# Tuning an antibody Fv against halocyanin

The surface this antibody Fv covers on halocyanin, from Halomarina oriensis, is a patch of short strands and loops where valines and prolines lie among polar and charged side chains. Every structure and binding effect here comes from computation, not measurement.

Target: MVGTVVVRGAEGNAPSAPTVVRPETDHVVQMTPDSFVPETLTVEVGASVGWVNGTGIAHSVTASEGRIPDEAAYFASGGFENEDAARADWEGPREGDVTHDQPYTHTFETPGEYDYFCILHEESMRGTVRVTD

Starting Fv: VH: EVQLVQSGAELKKPGESLKISCKASGYISELVLIVWVRQMPGEGLEWMGSILFFYEEIRYSLSFEGRVTFSVDKSTTTAYLQWSSLKVSDSAIYYCARFDLFYEDDEGGFPWGQGTLVTVSS VL: DIVMTQSPSSLSASVGDRVTITCRASQSIDNYLNWYQQKPGKAPKVLIYAASNLQSGIPSRFSGSGSGSHFTLTISSLQPEDFATYYCQEYYRIPSPTFGQGTKVEIK

Predicted starting complex, target first:
């Protein structure tokens, strides 16, 4: 599905709302102020998933290292190769921040469960992708 | 324009099952959430739970977990609220409401159905 | 979970009065707050979204203000059709929105 999603600003008569575009992926996950929706997403091997942030709140998509399949590629918004690198980014340039105009996408090639979280909100903002054969 | 039309009023006896509906019109995106709300006579609005229409992810409030079931039929764009065994204390008005998580806001970011009155009496 | 507390629980007012209703959240919810009006036998109707934005078709005598954890709904000059119950509702914690307990506005 292709379409234009417009996110309104906080006050309706404030600065013009940022534009969010649904990525060209098989599935989509929205990042709300404190959650991933859907929180658990089941996909088939080879499926692509796009994360969109329709809010003005900073968020990352960061795989929980050690809680993804052993042979799976690590994934994190910003393109980091491990959890430590993804976390270090948040102390610096925050290239992993998923903004309204910079969705994050990933294609899942290995069956299994992939836990992930938002670095800034890791106590409460977690998700799971279940990849089936 | 999105409208939600709920099924009609129900008069039931304790122990009977019931399934009420909430039919959505208009475009339904992948991230439309249907929220169910109970209003007991003379009381406020109580969130019962929510279902993500397309992906069918459900969140129940603790008060309603195990007591009701949510489901959807994508071909008719209809959400359902169901009891397996009604109690007199289930007598209330039940609303559905729609929230689009893409935050599209053309005419009502949170349209509500008209409500379904459920009366359970022996 | 977020607790939404409205004040007052009820009030009596006359046509033409300025009415103020407050809503307090147990944690910051930024501006993710709606105000609803509900008349007996009717579904709630959104008045204000995102704390301060007037919904299309709602009279300009309604206004909302606040952010964080303290919010206000104001009716600048109460009209006969405004006697109803008003609810605040947060949508910061989607999919688990919570409502204030309501404020009933009655004829004095």
């Amino acid at each position: 599905m292709v379409g234009t999603v417009v996110v309104r600003g906080a006050e309706g008569n404030a600065p013009s709302a940022p534009t969010v575009v649904r990525p060209e992926t098989d599935h989509v996950v929205q990042m709300t102020p404190d959650s991933f929706v859907p929180e658990t997403l089941t996909v088939e091997v080879g499926a692509s998933v796009g994360w969109v942030n329709g809010t003005g709140i900073a968020h990352s998509v960061t795989a929980s290292e050690g809680r993804i399949p052993d042979e799976a590629a690590y994934f994190a918004s910003g393109g980091f190769e491990n959890e430590d690198a993804a976390r270090a980014d948040w102390e610096g340039p925050r290239e992993g921040d998923v903004t309204h105009d910079q969705p994050y996408t990933h294609t899942f090639e290995t069956p299994g469960e992939y836990d992930y979280f938002c670095i800034l909100h890791e106590e409460s903002m977690r998700g799971t992708v279940r990849v089936t054969d | 324009e999105v409208q939600l039309v709920q099924s009609g009023a129900e008069l039931k006896k304790p122990g009977e099952s019931l399934k009420i509906s909430c039919k959505a019109s208009g475009y339904i995106s992948e991230l439309v959430l249907i929220v169910w709300v109970r209003q007991m006579p003379g009381e406020g609005l109580e969130w019962m739970g929510s279902i993500l229409f397309f992906y069918e992810e459900i969140r129940y409030s603790l008060s309603f977990e195990g007591r009701v079931t949510f489901s959807v039929d994508k071909s008719t764009t209809t959400a359902y609220l169901q009891w397996s065994s009604l109690k007199v204390s289930d007598s209330a008005i039940y609303y559905c409401a729609r929230f689009d998580l893409f935050y599209e806001d053309d005419e009502g970011g949170f349209p509500w159905g008209q409500g379904t009155l459920v009366t359970v009496s022996s | 979970d977020i607790v939404m507390t409205q004040s007052p629980s009820s009030l009596s007012a006359s046509v033409g009065d300025r009415v103020t209703i407050t809503c307090r959240a147990s944690q910051s919810i930024d501006n993710y707050l709606n105000w609803y009006q509900q008349k007996p036998g009717k579904a709630p109707k959104v008045l204000i979204y995102a704390a301060s934005n007037l919904q299309s078709g709602i009279p300009s005598r309604f206004s909302g203000s606040g952010s964080g954890s303290h919010f206000t709904l104001t009716i600048s000059s109460l009209q006969p059709e405004d006697f109803a119950t008003y609810y605040c509702q947060e949508y910061y914690r989607i999919p688990s929105p919570t409502f204030g307990q309501g404020t009933k506005v009655e004829i004095k």

Numbering runs sequentially along each chain, with no antibody scheme. Binder residues carry VH or VL, and unprefixed residues belong to the target. Each variant is built on the current lead, the best design so far, and its replacements are dropped unless it takes over that role.

## VH Y103P and VL R93S

VH Y103 in CDR-H3 grazes V6, while VL R93 in CDR-L3 rests against D34 and forms a salt bridge with it. Were the binder to take on proline and serine here, the predicted result would be a loss of binding.

Serine offers D34 only a hydrogen bond, proline brushes V7, and VH Y55 loses its hydrogen bond to the V28 backbone. The missing charge pair or a stiffer loop could be responsible.

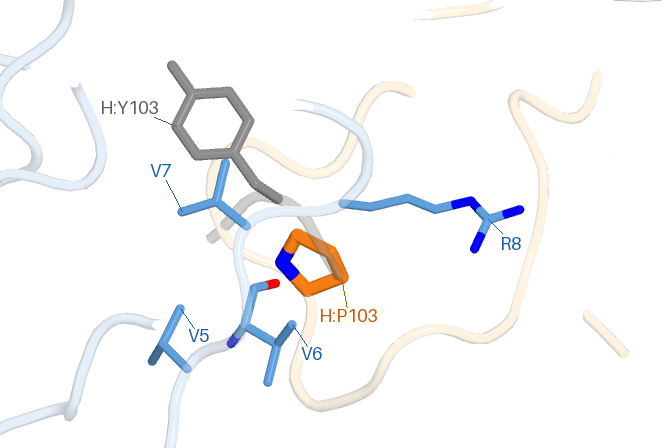
VH Y103P near V5, V6, V7 and R8, with the old side chain gray, the new one orange and target residues blue. The close-ups each come from a single predicted structure, whose polar contacts are dashed; only those that persist from model to model count as bonds in the text.

## VH Y55V and VH R59Q

In CDR-H2, VH Y55 lies against H27, P38 and L41 and hydrogen-bonds to the V28 backbone, while VH R59 pairs with E39. Carrying valine and glutamine, the binder is predicted to be severely impaired relative to the current lead.

No reliable pose emerges. Valine probably cannot match tyrosine's reach, and neutral glutamine cannot form the salt bridge.

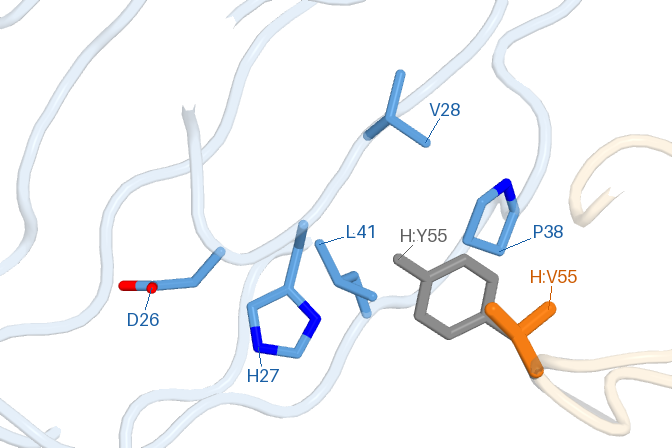
VH Y55V beside H27, V28, P38 and L41.

## VH E104D and VL Y32I

VH E104 in CDR-H3 skims T4, and VL Y32 in CDR-L1 sits against P33. According to the prediction, the variant with aspartate and isoleucine binds far worse than the current lead.

Its placement is uncertain. Aromatic rings stack well on proline, so losing the tyrosine is a plausible cause, though the shorter acid may contribute.

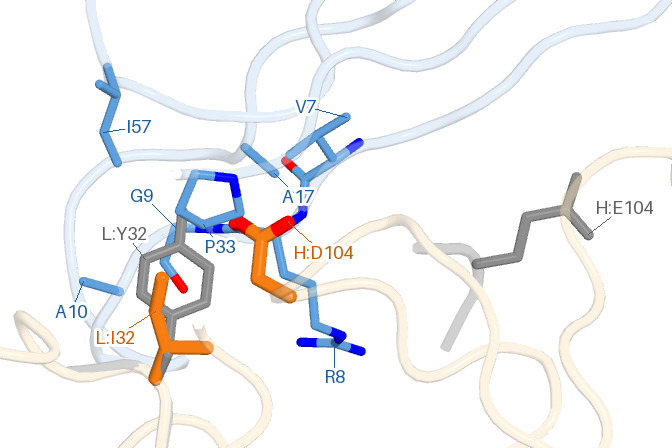
VH E104D and VL Y32I with V7, R8, P33 and I57.

## VH F102N and VL I94V

VH F102 in CDR-H3 presses on R22 and V28. VL I94 in CDR-L3 touches T32 and makes a backbone hydrogen bond to S35. Were they to become asparagine and valine, binding would be expected to weaken.

Valine preserves both contacts, but asparagine only brushes R22 and Q30. The pose shifts, and VH E30 loses its salt bridge to R22 and its contact with V28. A polar amide is probably a poor cover for nonpolar V28.

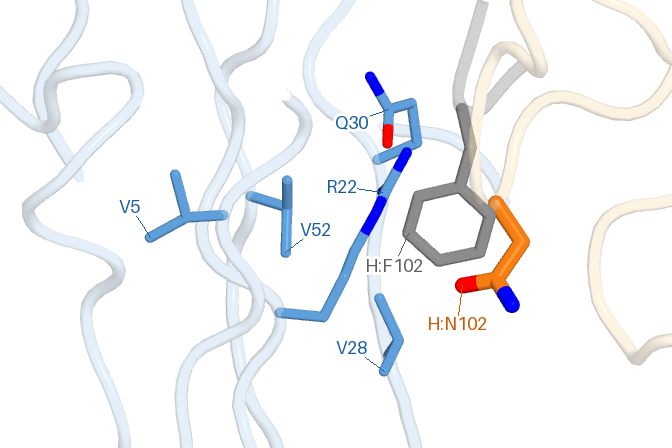
VH F102N among R22, V28, Q30 and V52.

## VH E57Y and VH R59Y

VH E57 in CDR-H2 lies along P38 and E39 and hydrogen-bonds to the backbone of E39 and T40, beside the salt bridge from VH R59. Carrying tyrosine at both positions, the binder is greatly impaired in modelled binding.

The complex cannot be modelled with confidence. Bulky neutral rings likely fail to reproduce this polar network.

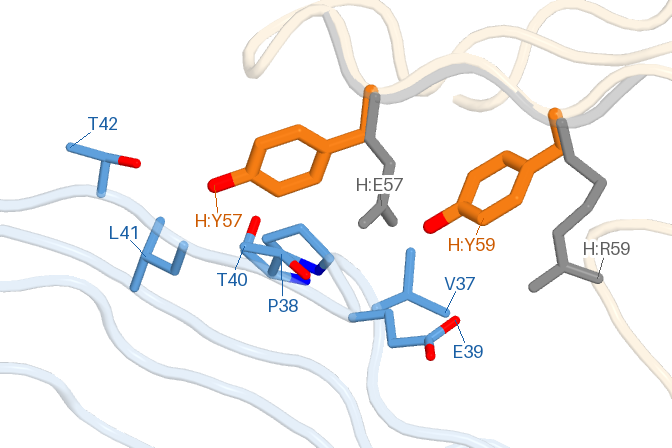
VH E57Y and VH R59Y along P38, E39 and T40.

## VH D105Q and VL Y32D

VH D105 in CDR-H3 just reaches R8, and VL Y32 covers P33. The prediction has the variant with glutamine and aspartate binding far worse than the current lead.

There is no dependable pose to inspect. Removing the ring from P33 is again a suspect, although losing the charge near R8 could also matter.

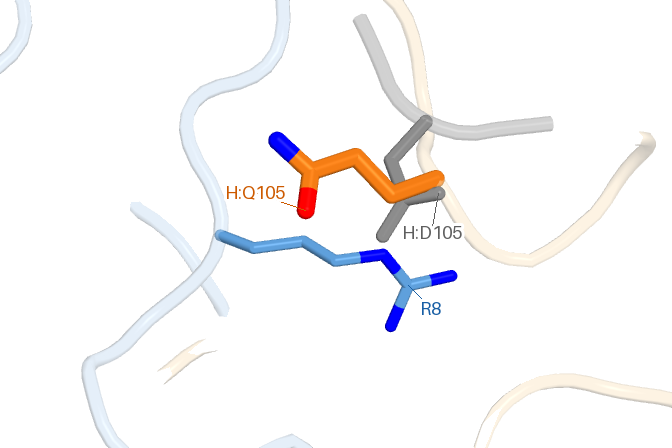
VH D105Q next to R8.

## VL Y32S and VL Y92K

Both tyrosines, from CDR-L1 and CDR-L3, lean on P33. Were serine and lysine to replace them, the computed result would be a large loss of binding.

The binding geometry is unresolved. Presumably neither a small hydroxyl nor a flexible cation supplies the flat surface that suits proline.

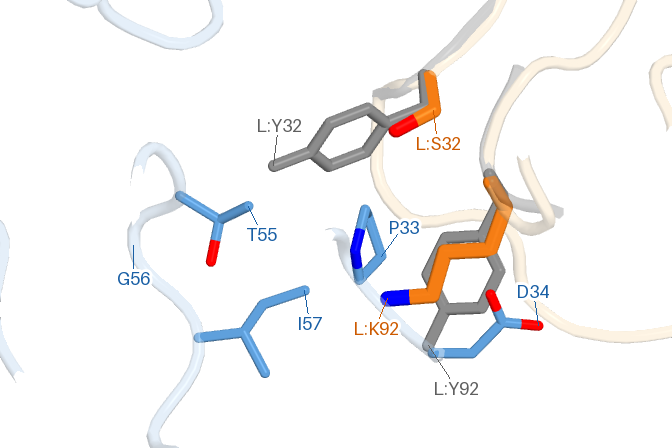
VL Y32S and VL Y92K around P33, D34, T55 and I57.

## VH F110Y and VL Y91S

Neither VH F110 in CDR-H3 nor VL Y91 in CDR-L3 touches the target consistently. Carrying tyrosine and serine respectively, the binder is improved in predicted binding and becomes the current lead.

The new residues make no steady contact either. The pose shifts and VH Y27 leaves M1, which does not explain the gain. The loops may settle differently, but neither replacement can be credited alone.

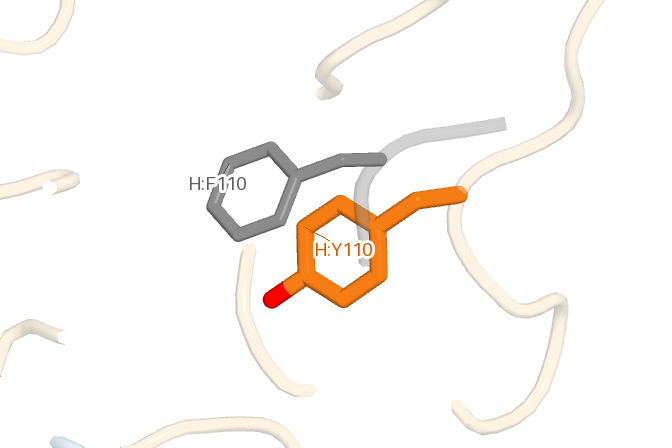
VH F110Y, with no target residue near enough to draw.

## VH L31F and VH E57Q

VH L31 in CDR-H1 nestles against V28 and Q30. VH E57 holds the backbone of E39 and T40, close to the like charge of E39. According to the prediction, the variant with phenylalanine and glutamine binds worse than the current lead.

Glutamine keeps the hydrogen bonds but loses the packing against P38 and E39. Phenylalanine trades V28 for V37 as the pose shifts, parting VH E30 from R22 and V28. These losses may outweigh any relief from charge repulsion.

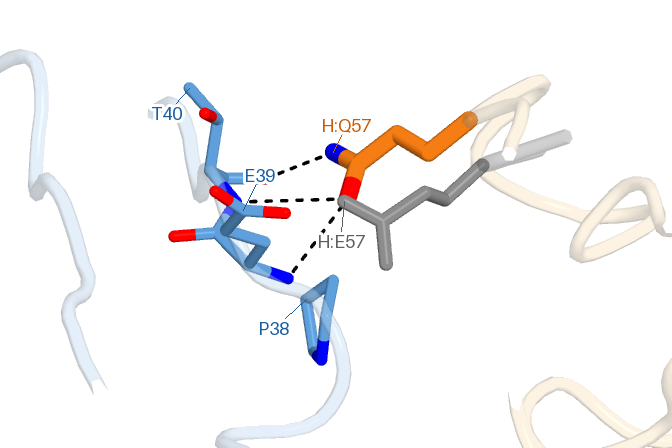
VH E57Q beside P38, E39 and T40.

## VL N31I

VL N31 in CDR-L1 has no lasting target contact. Were it to become isoleucine, the expected result would be a steep loss of binding.

Isoleucine makes no lasting contact either. Elsewhere VH E30 leaves V28, while VH L101 gains packing against Q30 and VL Y92 against D34. This hardly explains the drop; perhaps asparagine supports the loop's shape.

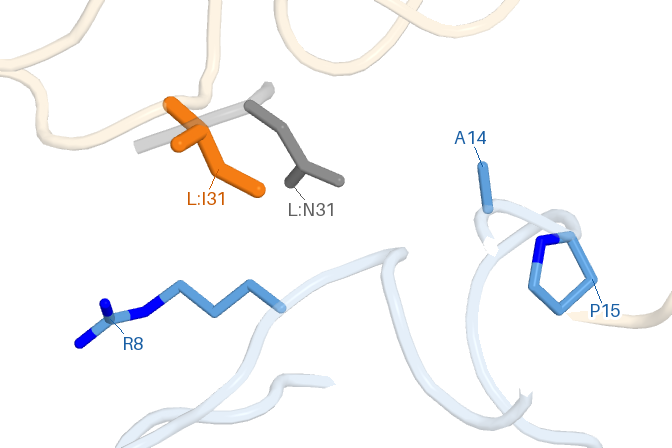
VL N31I with R8, A14 and P15.

## VH L101D and VH D105Y

In CDR-H3, VH L101 rests on V37 and makes a backbone hydrogen bond to Q30, while VH D105 now grazes A17. Carrying aspartate and tyrosine respectively, the binder is predicted to fall far behind the current lead.

In a shifted pose, aspartate merely skims R8 and Q30, tyrosine finds no steady partner, and VH F102 lifts off R22 and V28. Putting a charge where leucine meets valine probably unseats the loop.

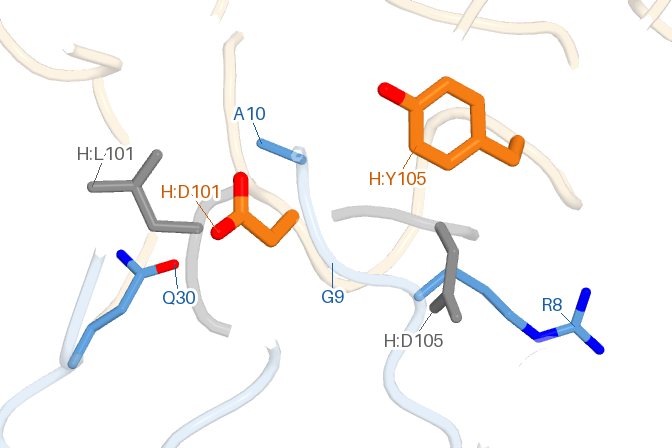
VH L101D and VH D105Y near R8, G9, A10 and Q30.

## VH F102L

In the current lead, VH F102 spreads across V20, R22, V28 and V52. According to the prediction, the leucine variant binds better, so it takes over as the current lead.

Leucine keeps only V28, and VH Y55 loses its packing against H27, so added contact cannot explain the gain. Taken with the asparagine variant, this suggests the position prefers a nonpolar side chain and accommodates a smaller one more easily.

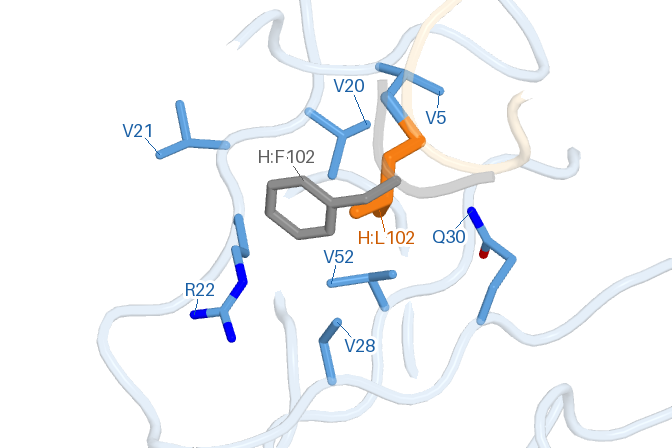
VH F102L among V20, R22, V28 and V52.

## VH L31F and VH I58T

VH L31 touches V28 and Q30, whereas VH I58 in CDR-H2 has no regular target partner. Were the binder to adopt phenylalanine and threonine, modelled binding would decline.

Threonine also lacks a partner. The ring adds V37, but the pose shifts, VH E30 loses R22 and V28, and VH Y55 loses a hydrogen bond to H27. The added bulk may displace these neighbours.

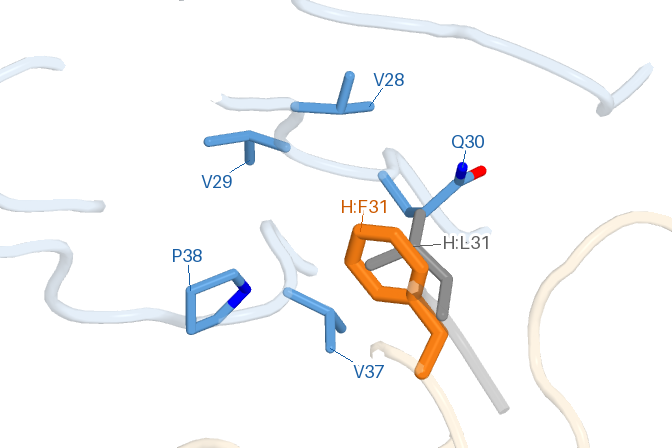
VH L31F against V28, Q30 and V37.

## VH D106E and VL D30Y

VH D106 in CDR-H3 makes no steady contact, and VL D30 in CDR-L1 brushes I57. Carrying glutamate and tyrosine, the binder is essentially unchanged in predicted binding, and the current lead stays.

The pose shifts and tyrosine settles against I57, while glutamate remains unengaged. Extra packing here apparently adds little.

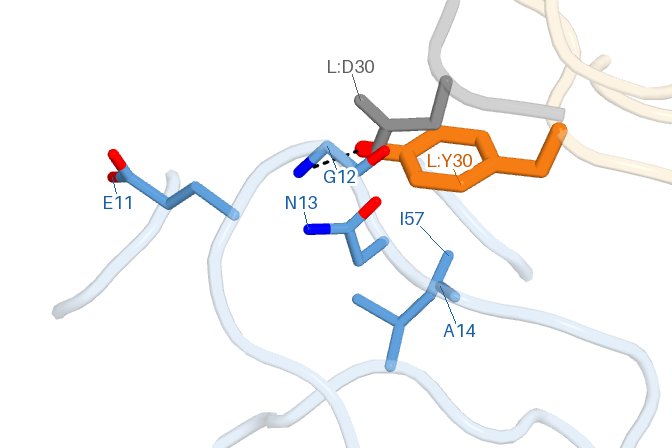
VL D30Y near N13, A14 and I57.

## VH L31F and VH D106E

This variant enlarges both the leucine on V28 and Q30 and the unengaged aspartate in CDR-H3. It is predicted to bind worse than the current lead.

Phenylalanine adds V37 and glutamate grazes V7, but the pose shifts and the same VH E30 and VH Y55 contacts break. The recurring pattern points toward the ring.

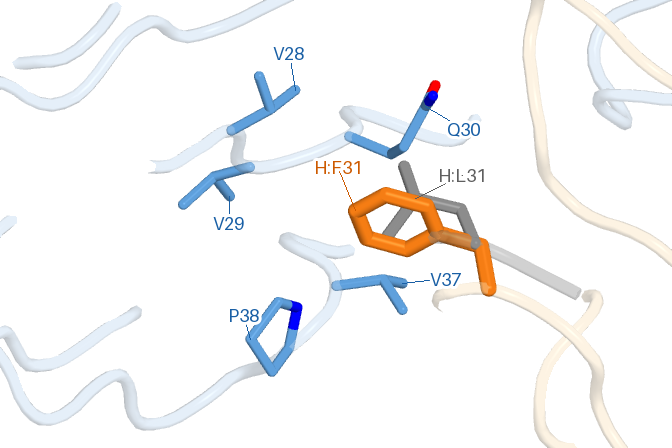
VH L31F with V28, Q30, V37 and P38.

## VH L31F

Here only the leucine against V28 and Q30 changes. Were the binder to take on phenylalanine alone, the predicted result would be weaker binding.

The ring again gains V37 in a shifted pose, while VH E30 loses R22 and V28 and VH Y55 loses its bond to H27. This replacement is thus enough to produce the pattern, probably because it is too large for the site.

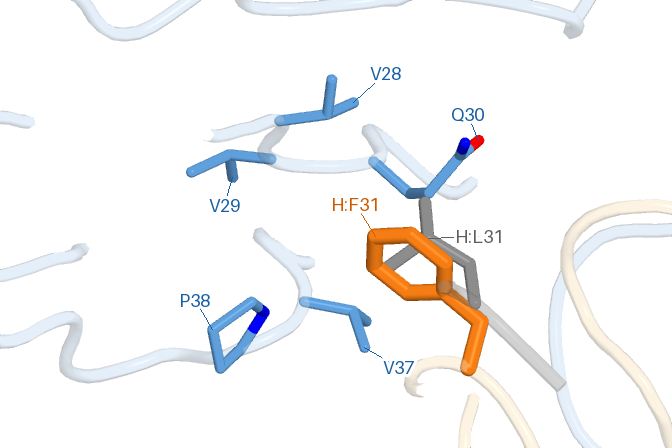
VH L31F alongside V28, V29, Q30 and V37.

## VH D106E

VH D106 has no consistent target partner. Carrying glutamate there, the binder is about level with the current lead in computed binding, and the replacement is not kept.

Glutamate finds no steady partner either, which suggests that the acid's length matters little.

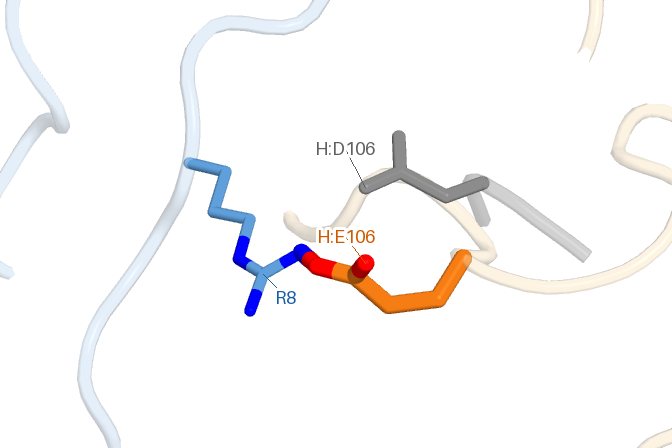
VH D106E near R8.

## The final design: VH F102L, VH F110Y and VL Y91S

The best design overall carries these three replacements. Its interface is confidently modelled, and it is predicted to bind far better than the starting Fv.

Final Fv: VH: EVQLVQSGAELKKPGESLKISCKASGYISELVLIVWVRQMPGEGLEWMGSILFFYEEIRYSLSFEGRVTFSVDKSTTTAYLQWSSLKVSDSAIYYCARFDLLYEDDEGGYPWGQGTLVTVSS VL: DIVMTQSPSSLSASVGDRVTITCRASQSIDNYLNWYQQKPGKAPKVLIYAASNLQSGIPSRFSGSGSGSHFTLTISSLQPEDFATYYCQESYRIPSPTFGQGTKVEIK

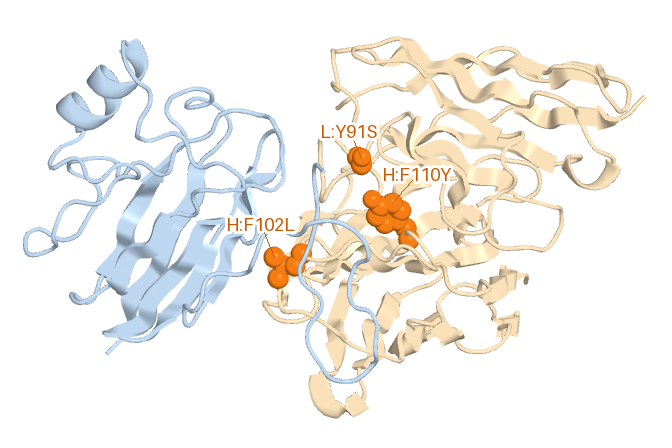
The final complex, with the target pale blue, the binder pale orange and side chains that differ from the start as orange spheres.

## What this surface wants

The predictions favor medium-sized nonpolar side chains over V28, Q30 and V37, with leucine at VH 31, VH 101 and VH 102. Around them, they favor keeping VH Y55 against H27, P38 and L41, VH E57 on the backbone of E39 and T40, and the rings of VL Y32 and VL Y92 on P33. Complementary charges complete the interface: VH E30 with R22, VH R59 with E39, and VL R93 with D34. Many of these positions change only in pairs, and VH E30 never does, so their individual importance is inferred.

The predictions argue against extra bulk at VH 31, small polar residues at VH 101 or VH 102, and removing the rings from P33. Positions without steady contacts also deserve care: the modelling favors VH Y110 together with VL S91, and strongly prefers asparagine to isoleucine at VL 31.